# A helical minibinder on the strands of an acyl-CoA thioesterase domain

A phenylalanine sits on the strands that form this binding site, with aliphatic side chains beside it and charged residues around them. The target is an acyl-CoA thioesterase domain-containing protein from Henriciella sp., and the binder is a 71-residue minibinder.

Target: MTKDAGLTDSLPDLQIKAPGDAVAKLPEGADESVLSALIIRAMQAHADSLAEARQARTVSVSLDMTGKPFAGGEVSLRSKVDRQTRTIIFMGGELCVQGDVIQKATAIFRLTEAG

Starting binder: SLAEEIEELARAFRRLRRHVKEGARKLMRLLQQAVRVLIFLYENGGDEELIEDIIEAAREIVEELIERQEQ

Predicted complex (target, then binder):
């Protein structure tokens, strides 16, 4: 009987190069849900880097797919802060392969005190 | 009331959308996103402090859009 494996066990590692700049390597056959999880994680990591002593909590995420095919290989995950108030971050993100945008995302995070 | 504040932002978004100028497209998208989220949060009993924080952020966007359209 095989042991349970959580969804996070099947996801590629993100290599954070700088805030808003990450890469990952996908096996062939990775589906769109893996791509979506990666961009969400990349944006969360970016928001975390801005939170300092606070926590960045997800409020909203929207994803758009271009429908372009994707084979395995290196993917680029880039995000930027579109606007930030004291407690709200509006963020945009893109997942690209070899110069092609495969996925675009927007997110809202709220910065809350750790307790 | 929060309902009145959210309705005011929705009306402001629709008014500003009719007069979009060059350079304001990103701010309009952010405002639309904020208003959509506010309506969702209010309709589903979202945290009031979160709603107030987003209202504040959206109001700042509206003010900036008005300033750009008056130039």
């Amino acid at each position: 009987m095989t042991k349970d494996a959580g969804l996070t066990d099947s996801l590629p590692d993100l290599q954070i190069k700088a805030p808003g700049d990450a890469v990952a390597k996908l096996p062939e056959g990775a589906d769109e849900s893996v791509l979506s999880a990666l961009i969400i994680r990349a944006m969360q990591a970016h928001a975390d880097s801005l939170a300092e002593a606070r926590q960045a909590r997800t409020v909203s995420v929207s994803l758009d797919m271009t429908g372009k095919p994707f084979a395995g290989g290196e993917v680029s995950l880039r995000s930027k802060v579109d606007r930030q108030t004291r407690t709200i971050i509006f963020m945009g993100g893109e997942l690209c392969v070899q110069g092609d945008v495969i996925q675009k995302a927007t997110a809202i995070f709220r910065l809350t005190e750790a307790g | 009331s929060l309902a009145e504040e959210i309705e005011e932002l929705a009306r402001a978004f629709r008014r500003l959308r009719r007069h979009v100028k060059e350079g304001a497209r990103k701010l309009m998208r952010l405002l639309q996103q904020a208003v959509r989220v506010l309506i969702f949060l209010y309709e589903n009993g979202g945290d009031e402090e979160l709603i107030e924080d987003i209202i504040e952020a959206a109001r700042e966007i509206v003010e900036e859009l008005i300033e750009r359209q008056e130039q």

All structures and binding effects here are computed estimates, which only experiments could confirm.

The binder's helices 2 and 3 cover that phenylalanine, F90, and the target's I88 and I108, while its acidic residues pair with the target's R83 and R110. Each mutant is made from the reference, the best design so far, and compared with it.

## 1. D53->N and E64->Q

After D53->N and E64->Q, both in helix 3, the binder is predicted to bind more loosely. N53 keeps the hydrogen bond to target T87 but loses the salt bridge to target R110, as does the binder's E49. Q64 meets target R83 with a hydrogen bond in place of a salt bridge. Neutralizing these acids plausibly weakens the attraction to the arginines.

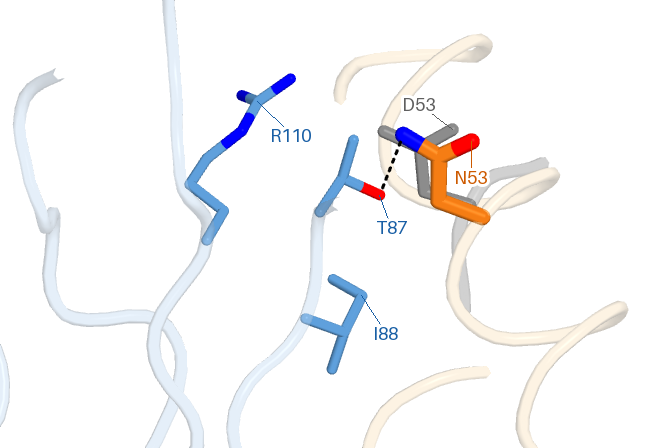
D53->N beside target T87, I88 and R110, with the old side chain gray, the new one orange and target residues blue. Throughout, dashed lines are the polar contacts of just the one model drawn; the discussion ignores those that don't recur across predictions.

## 2. A57->M

Carrying A57->M in helix 3, the modelled complex appears less stable than the reference. Alanine rests on target I88 and F90, and methionine extends to R83, Q84 and T85 as well. However, the binder's D53 loses its salt bridge and I61 leaves target F90, suggesting that the extra bulk displaces the helix.

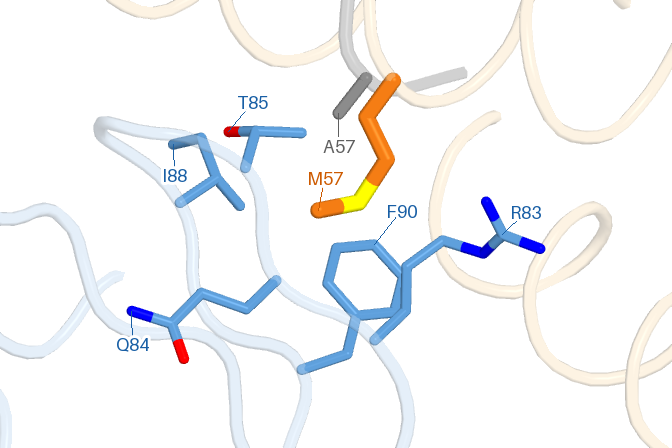
A57->M among target R83, Q84, T85, I88 and F90.

## 3. D53->E and E64->Q

Predicted binding with D53->E and E64->Q holds, and the reference stays. Glutamate preserves the aspartate's contacts with target T87, I88 and R110, salt bridge included, while Q64 again hydrogen-bonds to target R83. This mutant differs from the first only at position 53, which points to the value of a negative charge there.

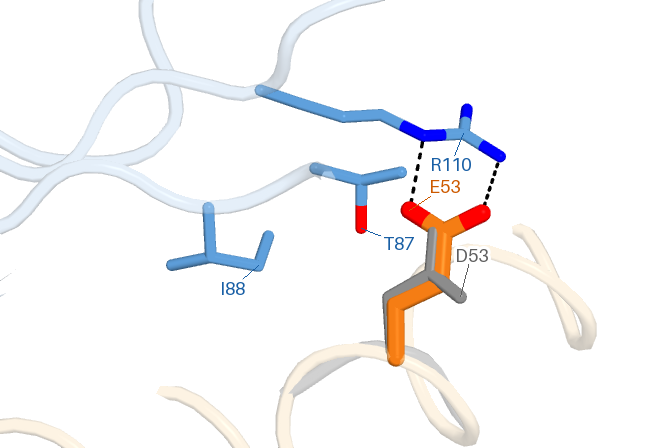
D53->E beside target T87, I88 and R110.

## 4. I54->T and I61->M

The interaction between the target and the I54->T, I61->M mutant is predicted to suffer. In helix 3, threonine only grazes target I88, where isoleucine packed, while methionine keeps the contacts with target R83 and F90. Thinner hydrophobic cover over I88 is a possible cause, though the substitutions are not separated.

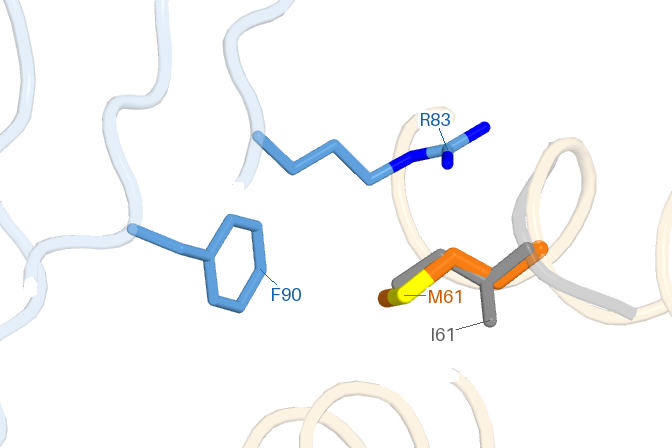
I61->M against target R83 and F90.

## 5. A34->L and E60->S

Think of A34->L with E60->S as a large downgrade to predicted binding. Leucine in helix 2 lies on target F90, as alanine does. Serine in helix 3 hydrogen-bonds to target R83, which glutamate only brushes. Elsewhere, the binder's L30, E49 and L50 lose contacts, perhaps because leucine crowds the interface.

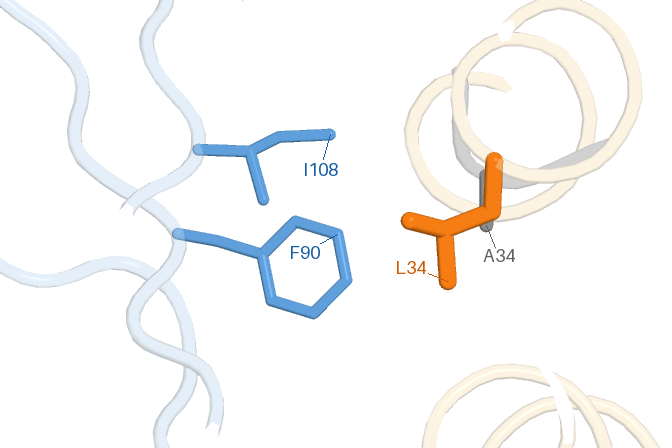
A34->L near target F90 and I108.

## 6. A34->S and E60->F

The A34->S, E60->F mutant's computed grip on the target is tighter than before, making it the new reference. Serine sits lightly near target F90 and I108. Phenylalanine turns faint contacts with target R83 and T85 into real packing, as suits a flat ring beside an arginine. The binder's R29 also gains hydrogen bonds to target S62 and a salt bridge to target D64. Either substitution could be responsible.

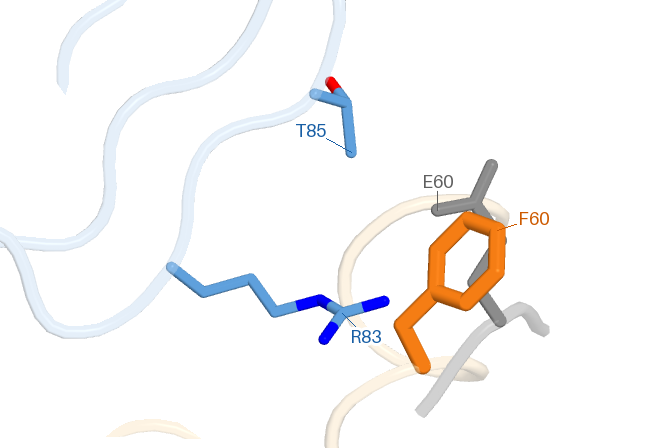
E60->F against target R83 and T85.

## 7. D53->T and A57->V

After D53->T and A57->V, the binder is expected to bind much more loosely. Threonine keeps its packing on target I88 but gives up the T87 hydrogen bond and R110 salt bridge. Valine retains target F90 and loses I88. The missing charge probably hurts, and two beta-branched residues may also fit this helix poorly.

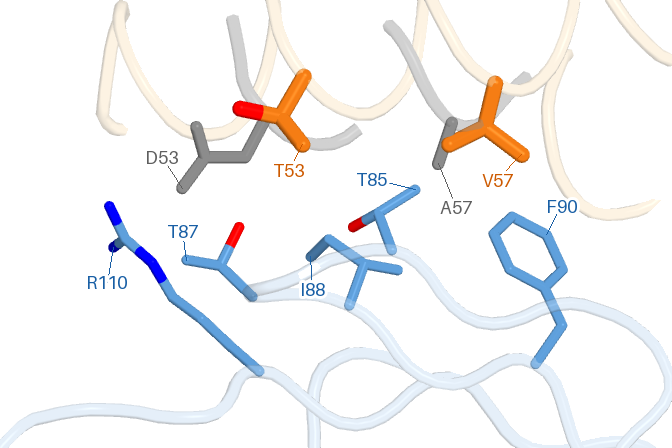
D53->T and A57->V facing target T85, T87, I88, F90 and R110.

## 8. R29->N

Carrying R29->N in helix 2, the modelled complex appears less stable than the reference. Arginine hydrogen-bonds to target S62 and T106 and pairs with target D64, whereas asparagine makes no lasting contact. It is probably too short to reach this polar patch.

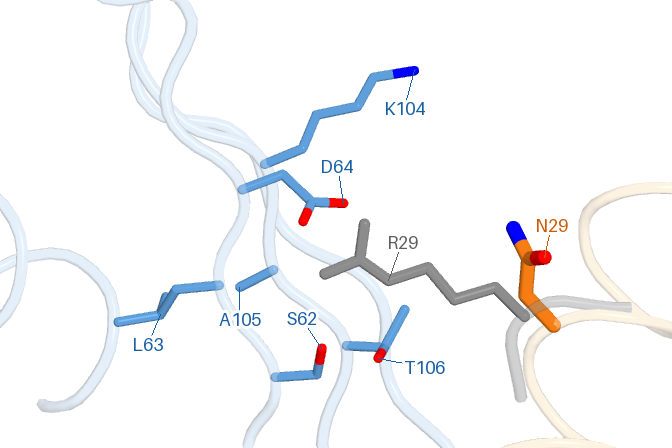
R29->N near target S62, D64 and T106.

## 9. Q33->V and A57->V

Predicted binding with Q33->V and A57->V worsens. In helix 2, valine still packs on target T106 and I108 but forfeits glutamine's hydrogen bonds to S60 and T106, along with its packing on S60. V57 again loses target I88. Shorter reach at 33 and added bulk at 57 are both plausible causes.

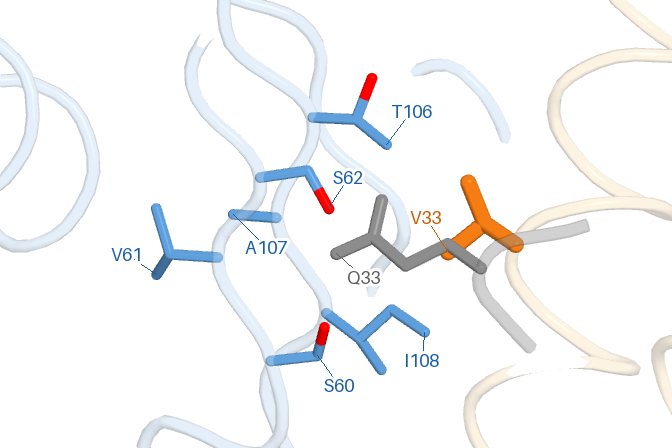
Q33->V over target S60, T106 and I108.

## 10. E49->G

The interaction between the target and the E49->G mutant is predicted to benefit, and it becomes the reference. By now this helix 3 glutamate hardly meets target R110. With glycine, the binder's backbone hydrogen-bonds to that arginine, and its L50 regains target V59. Removing the side chain seems to allow a closer approach, although the binder's R29 loses hydrogen bonds.

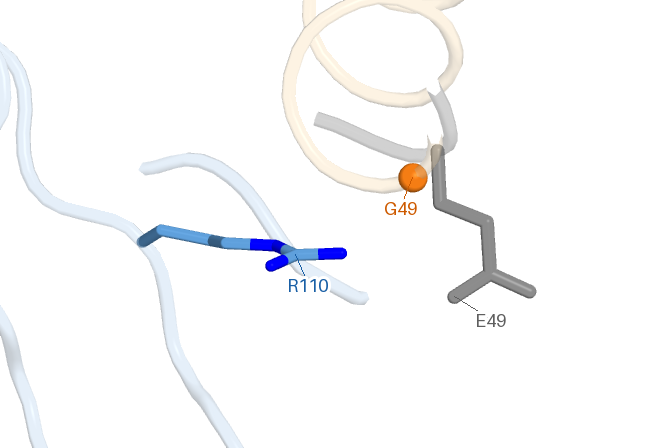
E49->G beside target R110.

## 11. A57->L and E64->Q

Think of A57->L with E64->Q as a major downgrade to predicted binding. Leucine adds target R83 and T85 to alanine's contacts, but the binder's L27 and L30 come away from R83, and Q64 trades its salt bridge for a hydrogen bond. Since mutant 3 tolerates E64->Q, crowding at 57 is the likelier explanation.

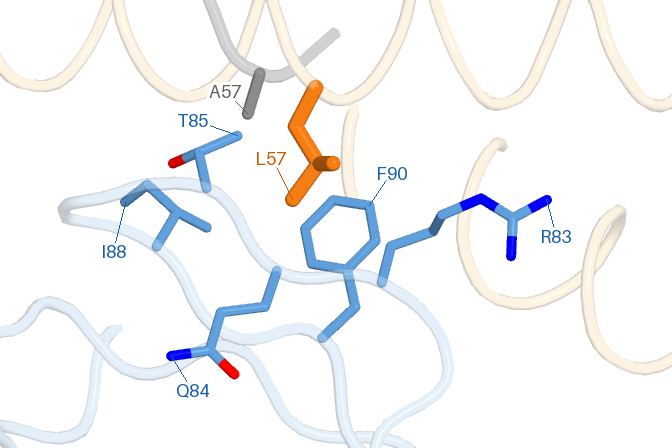
A57->L among target R83, Q84, T85, I88 and F90.

## 12. L30->N and V37->L

The L30->N, V37->L mutant's computed grip on the target is far looser than before. In helix 2, asparagine keeps leucine's contact with target F90 but loses R83. L37 packs on target V59 and S60, which valine only skims, while the binder's Q33 loses contacts. A polar amide against F90 may be costly, as may the larger residue at 37.

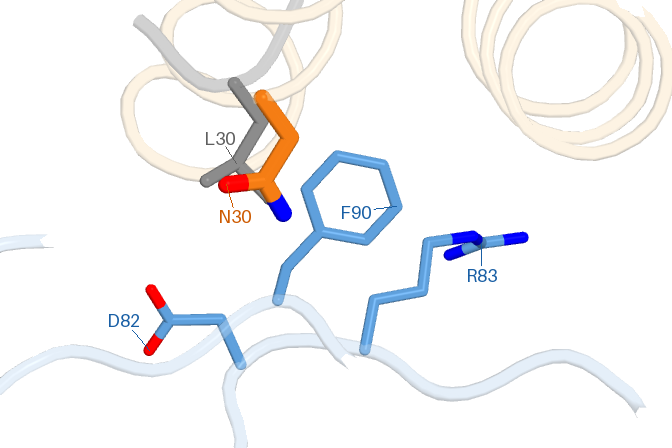
L30->N near target D82, R83 and F90.

## 13. L27->K and I54->V

After L27->K and I54->V, the binder is predicted to bind as before, so neither is kept. Lysine in helix 2 exchanges leucine's packing on target R83 for a salt bridge to target D82. The binder's K26 loses its own bridge to D82, so the pairing appears simply to change hands. Position 54 remains marginal to target I88.

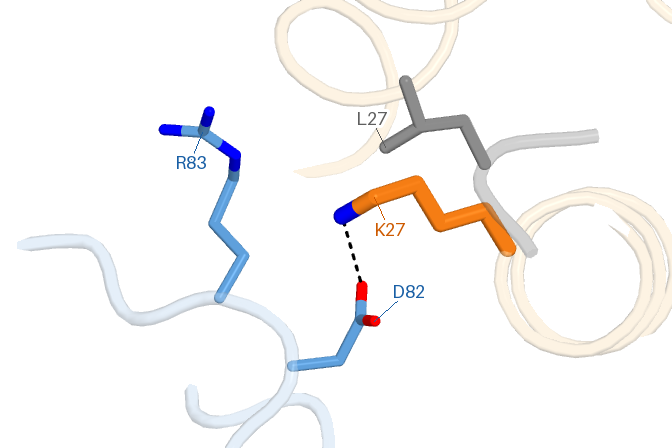
L27->K beside target D82 and R83.

## 14. E5->A and L50->A

Carrying E5->A and L50->A, the modelled complex appears much less stable than the reference. Position 5, in helix 1, has no persistent target contact either way. In helix 3, A50 still touches target R110 but no longer reaches V59, and the binder's G49 loses its backbone hydrogen bond. Leucine probably seats this end of the helix.

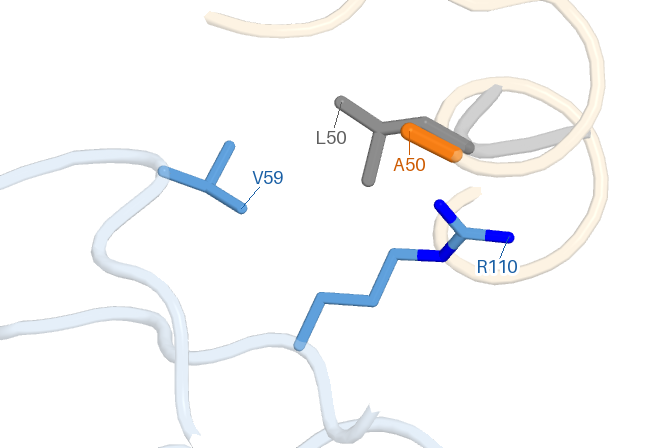
L50->A near target V59 and R110.

## 15. Q33->M and L41->H

Predicted binding with Q33->M and L41->H improves, and both pass into the reference. Methionine gives up glutamine's hydrogen bonds but spreads across target S60, V61, S62, T106, A107 and I108. Histidine in helix 2 just brushes target V59, where leucine has no stable contact. A long, flexible side chain lying across the strands is the more plausible source of the gain, though it is not tested alone.

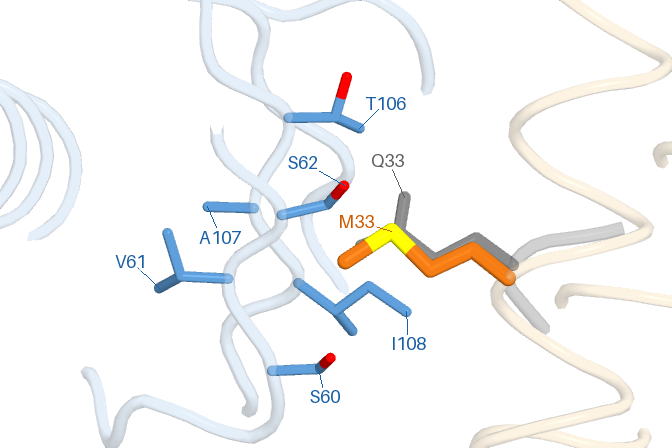
Q33->M across target S60, V61, S62, T106, A107 and I108.

## 16. H41->Y and G49->L

The interaction between the target and the H41->Y, G49->L mutant is predicted to suffer badly. Tyrosine improves on histidine's faint contact, packing on target V59 and hydrogen-bonding to its backbone. L49, however, loses the backbone hydrogen bond to target R110 and scarcely contacts it. This fits the idea that a side chain at 49 gets in the way.

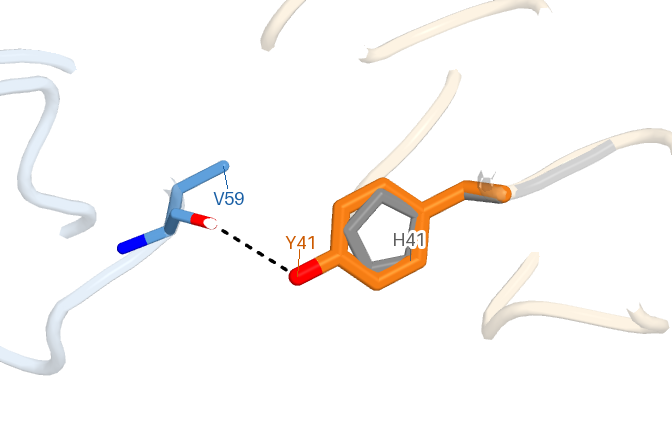
H41->Y beside target V59.

## 17. I61->Q and E64->A

Think of I61->Q with E64->A as a steep downgrade to predicted binding. Glutamine only grazes target F90, where isoleucine packs, and alanine offers target R83 neither a salt bridge nor a hydrogen bond. Losing hydrophobic and polar contacts together probably loosens this part of helix 3.

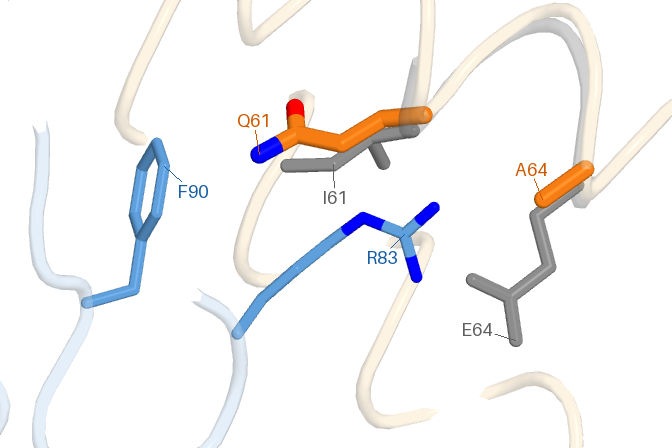
I61->Q and E64->A facing target R83 and F90.

## 18. R29->K and L30->F

The R29->K, L30->F mutant's computed grip on the target is no tighter or looser than before, so the reference stands. Lysine keeps a hydrogen bond to target S62 but loses the D64 salt bridge. Phenylalanine stays on target F90 and exchanges R83 for D82, M91 and T106. The changes may offset each other, or each may matter little.

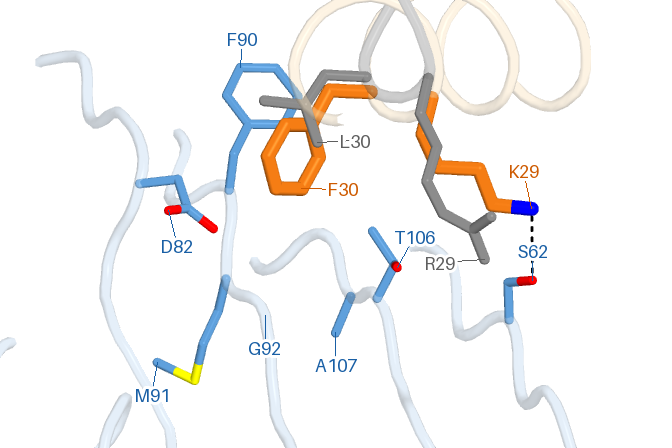
L30->F and R29->K near target S62, D82, F90, M91 and T106.

## What this target wants from a binder

The best design is mutant 15, carrying Q33->M, A34->S, L41->H, E49->G and E60->F. It is predicted to bind far better than the starting binder, with a confidently modelled interface.

Final binder: SLAEEIEELARAFRRLRRHVKEGARKLMRLLQMSVRVLIFHYENGGDEGLIEDIIEAARFIVEELIERQEQ

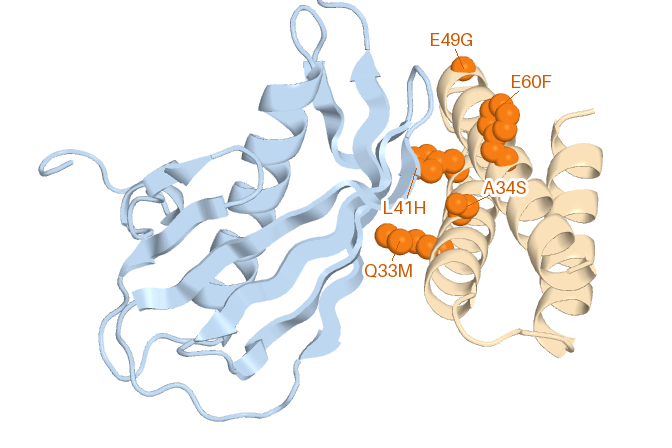
The final complex, with the target pale blue, the binder pale orange and the side chains that differ from the start as orange spheres.

The predictions favor hydrophobic cover over the target's strands: binder L30 and I61 on F90, M33 across the S60 and T106 strands, and L50 on V59, with F60 against the T85 loop. Small residues suit binder positions 34 and 57, and glycine at 49 lets the backbone meet target R110.

Around this core, they favor an acid at binder position 53 for target R110, a long basic residue at 29 for target S62 and its neighbors, and glutamate or perhaps glutamine at 64 for target R83. They argue against enlarging 57, shortening 29 or 50, neutralizing 53, and putting polar residues at 30 or 61. Much of this rests on paired substitutions, so the evidence is most direct for positions 29, 49, 53 and 57.